# Designing a nanobody against ribosomal protein uS17

Target, small ribosomal subunit protein uS17: MTKPRDIGVEVQPPAHKWDGDPHDPFYGSLPVRGQLLQGIVVRARAQRTAVVKIERMKYDSKYERYQRRSSRIQAHSPASVGAREGDNVTIMECRPLSKTKSFVIIERRGA

Starting nanobody, numbered sequentially along the chain: QVQLVESGGGLVQPGGSLRLSCVDSRSIIGYFNENWYRQAPGKERELVAALYSPTVTRYADSVKGRFTISRDNAKNTVYLQMRDLKPEDTAVYYCNLDNGYRGDDGPWGQGTQVTVSS

Co-folded model of the target and the binder:
């Protein structure tokens, strides 16, 4: 029937059915390209939107050590992927879908 | 700064195999995307493989099916398993950690030479 699109990375196909979302990168028409980030979903109350916490390290030359930094990023959350709060996810850059949303979840590693 | 140490390079005959390792002594590997790049003399550095999560990867077309990137979290080590090596795989191989967010680049290793020749 419908095969997921090739999104430019090797990833397991989404676990759930497409719900008609045109911004689904696998079954809709949303192109994805650019940065990939790993994070944890910290909020997923809005339909098709998740807030993902990204942890990163930045070198601080004054103290000669890495300091942990974190950011929260709004990402489109396709129903086909089915990410929930607490899930480890990979998000991938896309065109801006709104003023604050330019990433989409492409993979979840379940709780 | 964190220094990454690559190892496992060497001279190998066409069709042979090598496994490259990249070790991070400061245990920061899990906070970044993990990449292998290579650079042959007179050529631009190119991405060979990237590991974005345990299940999301990318490979250069020229190495698909022959190279595998992996990670052992307990050893803070990223591997590049190379099979069916060809003379065009001859290059210095570098590991790199990539934050990917707001242009923050992670550290690079110093490289390990791979030479594929009869």
């Amino acid at each position: 029937m419908t095969k997921p699109r090739d999104i430019g990375v090797e990833v397991q196909p989404p676990a759930h059915k497409w719900d008609g979302d045109p911004h689904d990168p696998f079954y809709g028409s949303l192109p994805v390209r650019g940065q990939l980030l790993q994070g944890i979903v910290v909020r997923a109350r809005a339909q098709r939107t998740a807030v993902v916490k990204i942890e990163r390290m930045k070198y601080d030359s004054k103290y000669e050590r890495y300091q942990r930094r974190s950011s929260r990023i709004q990402a489109h959350s396709p129903a086909s992927v089915g990410a929930r709060e607490g899930d480890n996810v990979t998000i991938m850059e896309c065109r801006p879908l709104s003023k604050t949303k330019s990433f989409v979840i492409i993979e979840r590693r379940g709780a | 700064q964190v220094q990454l140490v690559e190892s496992g390079g060497g001279l190998v005959q066409p069709g042979g195999s090598l496994r490259l390792s990249c070790v991070d002594s400061r245990s920061i590997i899990g906070y970044f995307n993990e990449n292998w790049y290579r650079q042959a003399p007179g050529k631009e550095r190119e991405l060979v493989a990237a590991l974005y999560s345990p299940t999301v990867t990318r490979y250069a077309d020229s190495v698909k099916g022959r190279f595998t990137i992996s990670r052992d979290n307990a050893k803070n080590t990223v591997y590049l398993q190379m099979r069916d090596l060809k003379p065009e795989d001859t290059a210095v191989y570098y590991c790199n950690l990539d934050n990917g967010y707001r242009g923050d680049d992670g550290p690079w290793g110093q490289g390990t030479q791979v030479t594929v020749s009869s």

Every structure and binding outcome here is computed, not measured.

## Design 1

Q: Should S53D and N99K go into affinity maturation?

A: No; they are predicted to undermine binding severely. In the starting binder, CDR2 residue S53 hydrogen-bonds to target E107 and R109, while CDR3 residue N99 rests against target R56. The variant cannot be placed reliably. Each replacement puts a charge near a like charge, so either could cause repulsion.

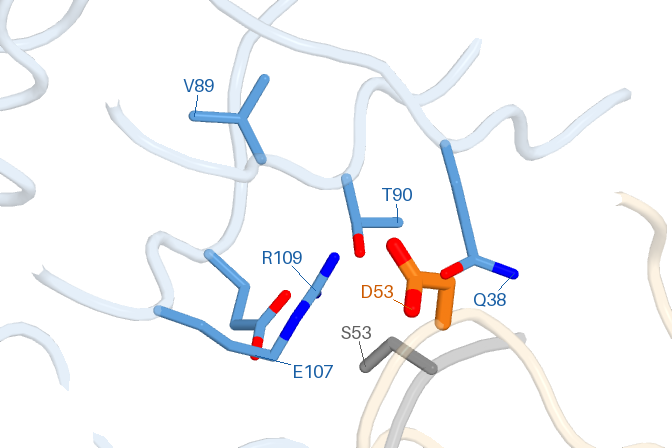
S53D overlaid on the earlier pose near target Q38, E107 and R109, with the old side chain gray, the new one orange and target residues blue. These views use one predicted model apiece and draw its polar contacts as dashes; some don't hold up in repeat predictions, and the text doesn't count them.

## Design 2

Q: Does the T55K, D104Q variant show enhanced affinity over the parent sequence?

A: No, predicted affinity is diminished. In CDR2, K55 trades a hydrogen bond to target E107 for contact with target Q12. In CDR3, Q104 gives up the salt bridge to target K58. Binder S53 and R58 also lose hydrogen bonds, and the added packing elsewhere apparently cannot compensate.

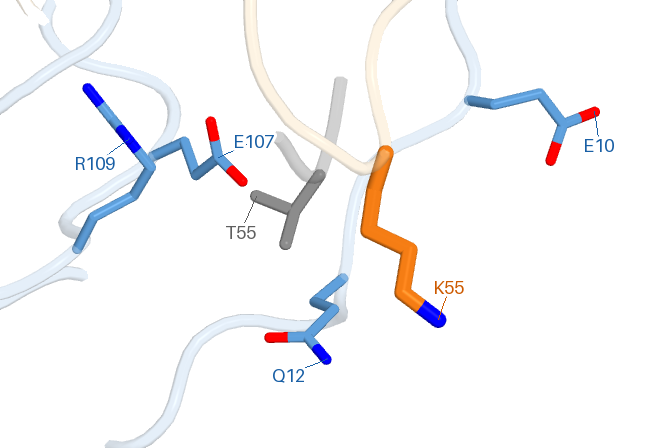
T55K with target E10, Q12, E107 and R109.

## Design 3

Q: Would the E34Q variant be preferred over the parent sequence for engaging the target?

A: Yes, it is predicted to bind better. Neither side chain at this CDR1 position steadily touches the target, so removing the charge probably acts indirectly. Binder F32 gains contact with target Y66, and binder Y101 hydrogen-bonds to target R56 but leaves I73. The binder's D104 salt bridge disappears. E34Q joins the parent sequence.

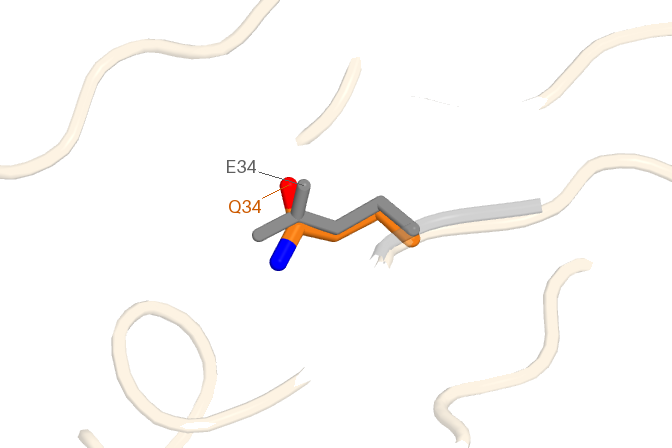
E34Q, with no target residue close enough to draw.

## Design 4

Q: Y31Q with R58H would impair recognition of the target. True?

A: True, predicted recognition is badly impaired. In CDR1, Y31 lies against target M57 and R68, whereas glutamine offers only a hydrogen bond to R68. In CDR2, R58 bonds to the backbone of target G8 and contacts V9, both of which the shorter histidine hardly reaches. Either loss could matter.

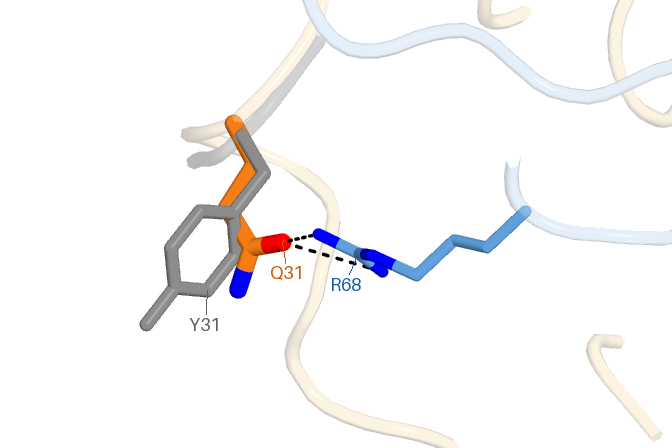
Y31Q beside target R68, with the old binder overlaid on the new pose.

## Design 5

Q: Does the T57Y, Y101D variant bind more tightly or more loosely than the parent sequence?

A: Neither; it is predicted to bind about as well. In CDR2, Y57 keeps the backbone hydrogen bond to target E10 and adds packing there. In CDR3, D101 loses tyrosine's contacts with target L37 and R56 and only grazes Q35. Gain and loss may cancel, and the parent sequence stays.

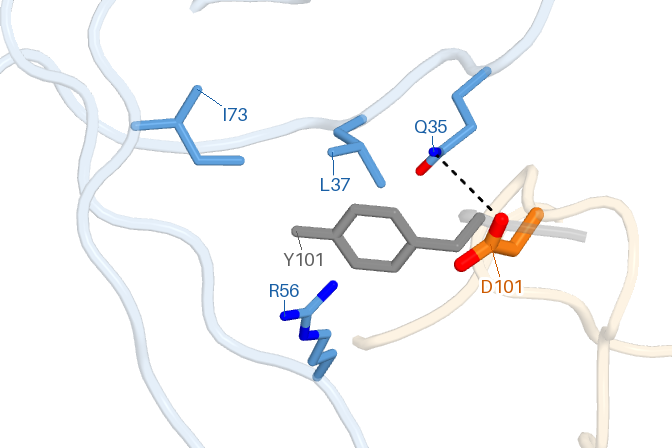
Y101D with target Q35, L37, R56 and I73.

## Design 6

Q: Should P54W go into affinity maturation?

A: No; predicted binding falls sharply. P54 in CDR2 sits against target R109, and with tryptophan no dependable pose emerges. Proline is compact and restricts the backbone, so a bulky replacement may both crowd the site and loosen the loop.

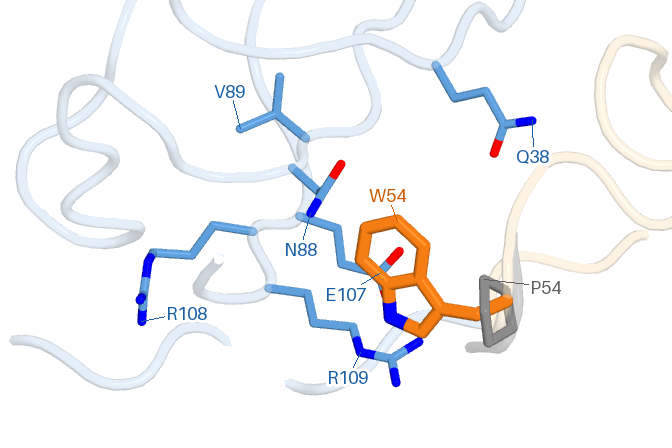
P54W with target Q38, E107, R108 and R109.

## Design 7

Q: Does combining F32I and S53G enhance affinity over the parent sequence?

A: No, predicted affinity is greatly diminished, and the binder's placement becomes uncertain. Isoleucine removes the CDR1 ring that lies against target M57 and Y66. Glycine removes the hydroxyl that can bond to target E107 and R109. Their effects cannot be separated here.

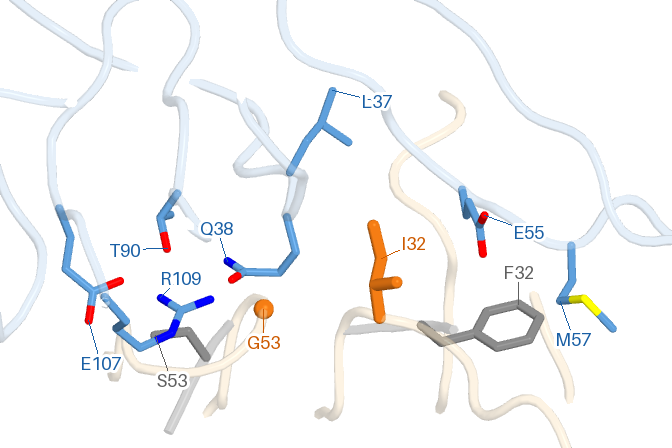
F32I and S53G overlaid on the earlier pose near target M57, E107 and R109.

## Design 8

Q: Would the Y59M, G100R variant be preferred over the parent sequence?

A: Yes, it binds better in the model. In CDR3, G100 only brushes the target, while arginine reaches out to lie against target Q35. In CDR2, M59 gives up tyrosine's contact with target E10. Binder Y31 also spreads onto target E55 and R56, and binder Y101 shifts from R56 to I73. The added packing may help, though neither replacement is tested alone. Both are carried forward.

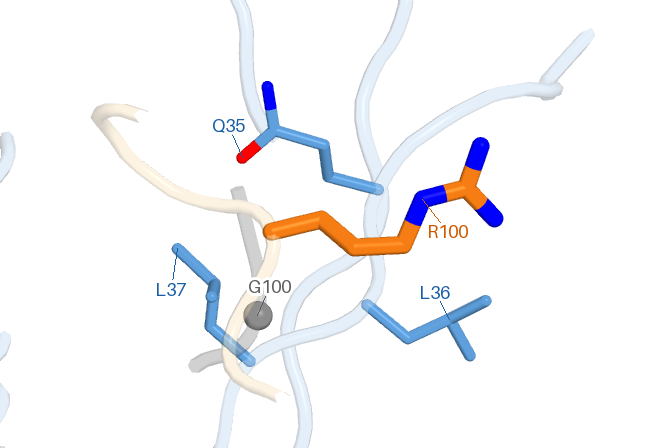
G100R with target Q35, L36 and L37.

## Design 9

Q: I28K with Y31K would impair recognition. True?

A: True, the model predicts a large impairment. In CDR1, K28 loses isoleucine's contact with target Y66. K31 abandons the tyrosine's packing against target E55, R56 and M57 and brings a positive charge close to target R68. Lost packing and repulsion may both contribute.

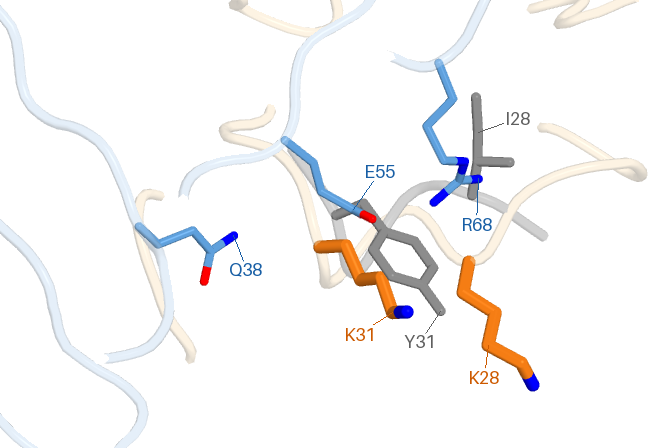
Y31K and I28K with target Q38, E55 and R68, the old binder overlaid on the new pose.

## Design 10

Q: Do F32M and Y101H make binding tighter or looser than in the parent sequence?

A: Looser, by prediction. M32 preserves the contacts with target M57 and Y66. H101 loses tyrosine's packing against target L37, S71 and I73 and its backbone bond to Q35. That looks like the cause, but design 5 loses the same tyrosine without a net penalty, so methionine may share responsibility.

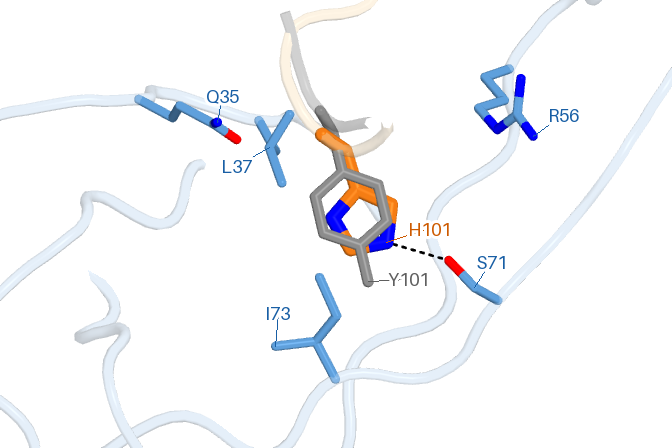
Y101H with target Q35, L37, S71 and I73.

## Design 11

Q: Should Y52Q and S53Y go into affinity maturation?

A: No; they are expected to weaken binding drastically, and no credible pose results. Y52 in CDR2 lies on target L36 and bonds through its backbone to target Q38. Glutamine offers the leucine less nonpolar surface, while tyrosine at binder position 53 may be too large for serine's place.

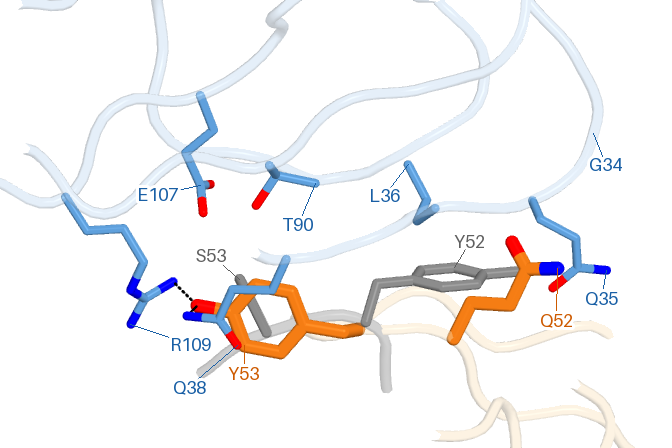
Y52Q and S53Y with target L36, Q38, E107 and R109.

## Design 12

Q: Does the F32P, P107F variant show enhanced affinity over the parent sequence?

A: No, computed affinity is much diminished. P32 loses hold of target M57 and Y66, and binder I28 also leaves Y66. F107 in CDR3 does settle against Y66, which proline scarcely touched, but this ring apparently cannot make up for the disruption in CDR1.

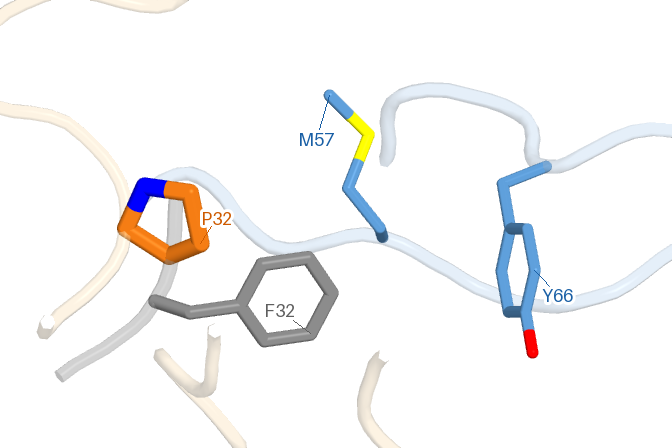
F32P with target M57 and Y66.

## Design 13

Q: Would the S53P, T57P variant be preferred over the parent sequence?

A: No, the parent sequence is predicted to bind far better, and the variant's pose is unresolved. Binder S53 bonds to target E107 and R109, and binder T57 pairs backbone to backbone with target E10. Proline has neither a hydroxyl nor a backbone NH, so it could disrupt both interactions.

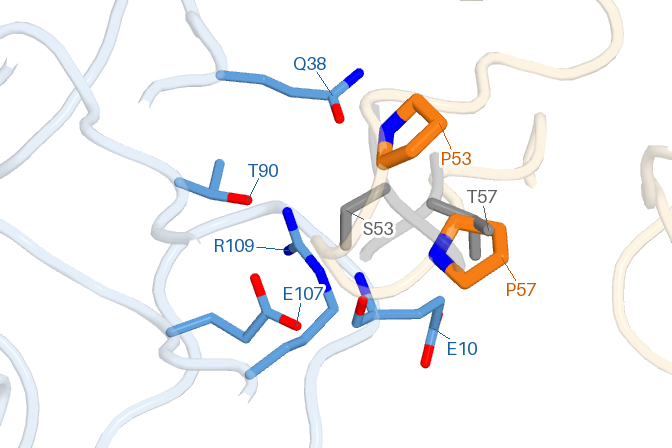
S53P and T57P overlaid on the earlier pose near target E10, E107 and R109.

## Design 14

Q: F32P with S53T would impair recognition. True?

A: True, predicted recognition suffers heavily, leaving no trustworthy pose. Threonine retains a hydroxyl for target E107 and R109, but proline again removes the ring that meets target M57 and Y66. Since F32P also features in design 12's large drop, this says little about threonine itself.

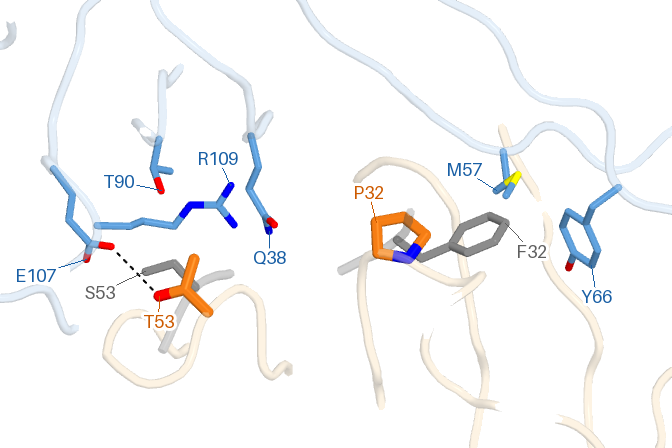
S53T and F32P with target M57, Y66, E107 and R109.

## Design 15

Q: Does the Y52L, P54Y variant bind more tightly or more loosely than the parent sequence?

A: Much more loosely, the model suggests, with no reliable placement. Leucine replaces the ring lying on target L36, and tyrosine replaces the proline against target R109. As with P54W, a large aromatic residue may not fit this part of CDR2, though Y52L could contribute.

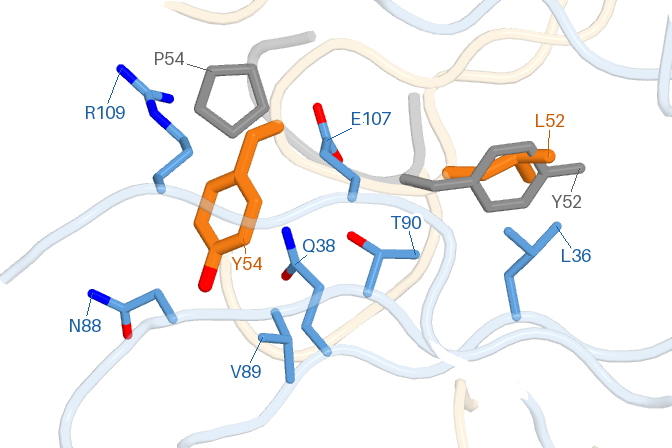
P54Y and Y52L with target L36, Q38, E107 and R109.

## Design 16

Q: Should F32L and Y52F go into affinity maturation?

A: No; predicted binding deteriorates greatly, and the pose is uncertain. Both replacements are conservative and could in principle keep the nonpolar contacts, L32 with target M57 and Y66, and F52 with target L36. The known contacts do not explain so large a drop.

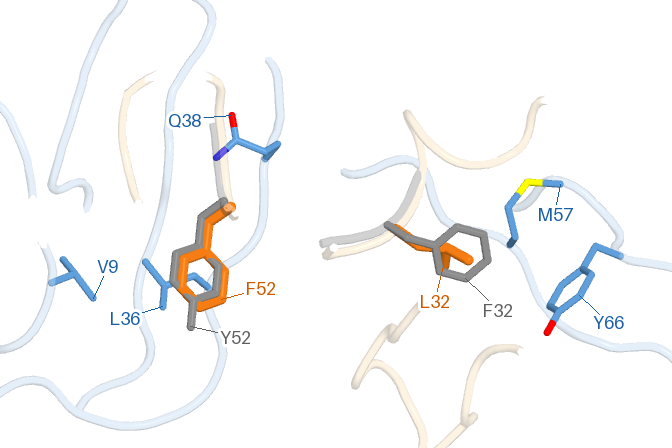
Y52F and F32L with target L36, Q38, M57 and Y66.

## Design 17

Q: Does the R26Y, R102K variant show enhanced affinity over the parent sequence?

A: Yes, predicted affinity is enhanced. Position 26 in CDR1 makes no steady target contact with either residue. In CDR3, R102 holds its charge close to target R56, whereas lysine, though still positive, packs against that residue. This may ease repulsion, but an indirect effect of R26Y remains possible. Binder R100 loses its contact with target Q35. Both replacements enter the parent sequence.

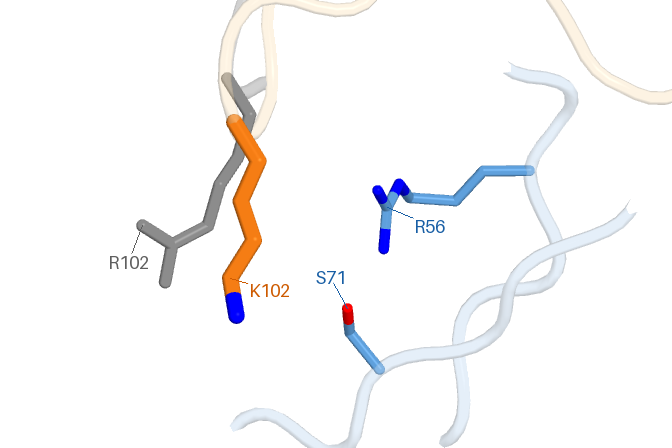
R102K with target R56 and S71.

## Design 18

Q: Would the Y52G, N99D variant be preferred over the parent sequence?

A: No, the parent sequence is expected to bind much better. D99 turns a glancing contact into a salt bridge with target R56. G52 keeps the backbone bond to target Q38 but has no side chain to cover L36. Although binder V56 now touches L36, the missing ring probably outweighs the gains.

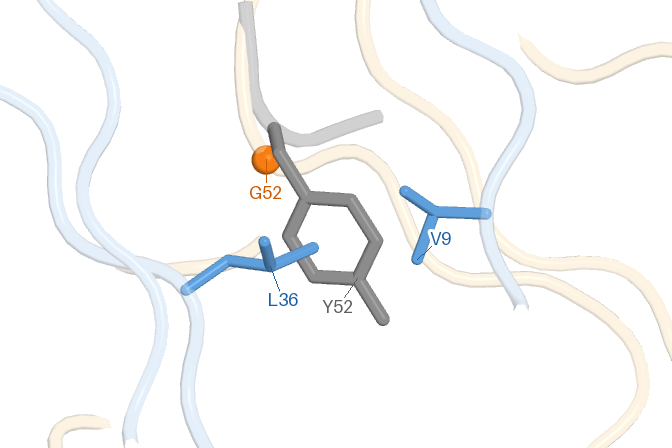
Y52G with target V9 and L36.

## Design 19

Q: Y31A would impair recognition. True?

A: True, predicted recognition is strongly impaired. Y31 lies across target E55, R56 and M57 and hydrogen-bonds to R68, while alanine keeps only the M57 contact. This lone replacement shows that the position matters, and with Y31Q and Y31K it suggests that the broad ring is what counts.

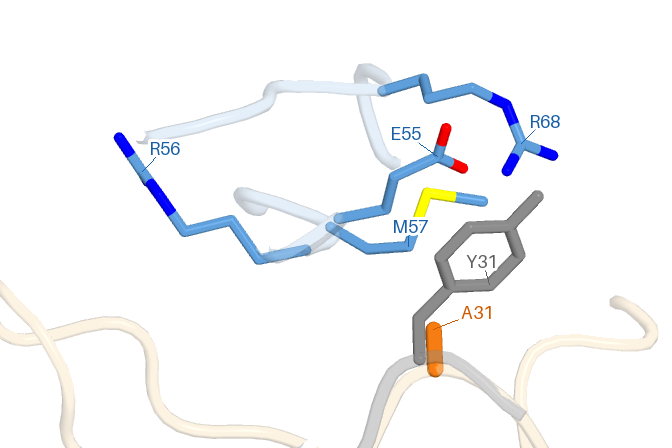
Y31A with target E55, R56, M57 and R68.

## What this target wants

The best design comes from design 17 and carries R26Y, E34Q, Y59M, G100R and R102K: QVQLVESGGGLVQPGGSLRLSCVDSYSIIGYFNQNWYRQAPGKERELVAALYSPTVTRMADSVKGRFTISRDNAKNTVYLQMRDLKPEDTAVYYCNLDNRYKGDDGPWGQGTQVTVSS

It is predicted to bind far better than the starting nanobody, with a confidently modelled interface.

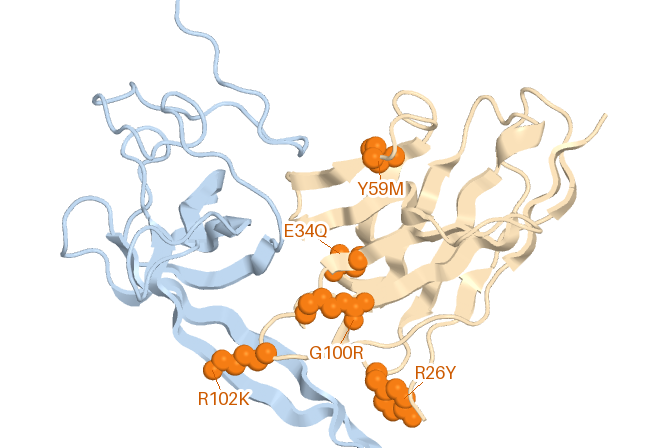
The final complex, with the target pale blue, the binder pale orange and the changed side chains as orange spheres.

In CDR1, the predictions favor aromatic and nonpolar side chains: Y31 across target E55, R56 and M57 with a bond to R68, and I28 and F32 against target M57 and Y66. Binder N33 bonds to the backbone of target L36, and neutral glutamine is preferred to glutamate at binder position 34.

In CDR2, they favor tyrosine at 52 over target L36, the small hydroxyl-bearing S53 and T55 bonding to target E107, and compact P54 against target R109. Binder V56, T57 and R58 hold the target's G8 to V11 stretch through packing and backbone hydrogen bonds.

CDR3 appears more adaptable. The favored arrangement puts Y101 against target L37, R56, S71 and I73, with K102 packed against target R56 and D104 forming a salt bridge to it.

The predictions argue against removing the rings at binder positions 31, 32 and 52, adding bulk at 54, or placing like charges beside target R68 and E107. They also favor keeping S53, although it is only ever replaced alongside another residue. Overall, they reward preserving the central contacts and adjusting the residues around them.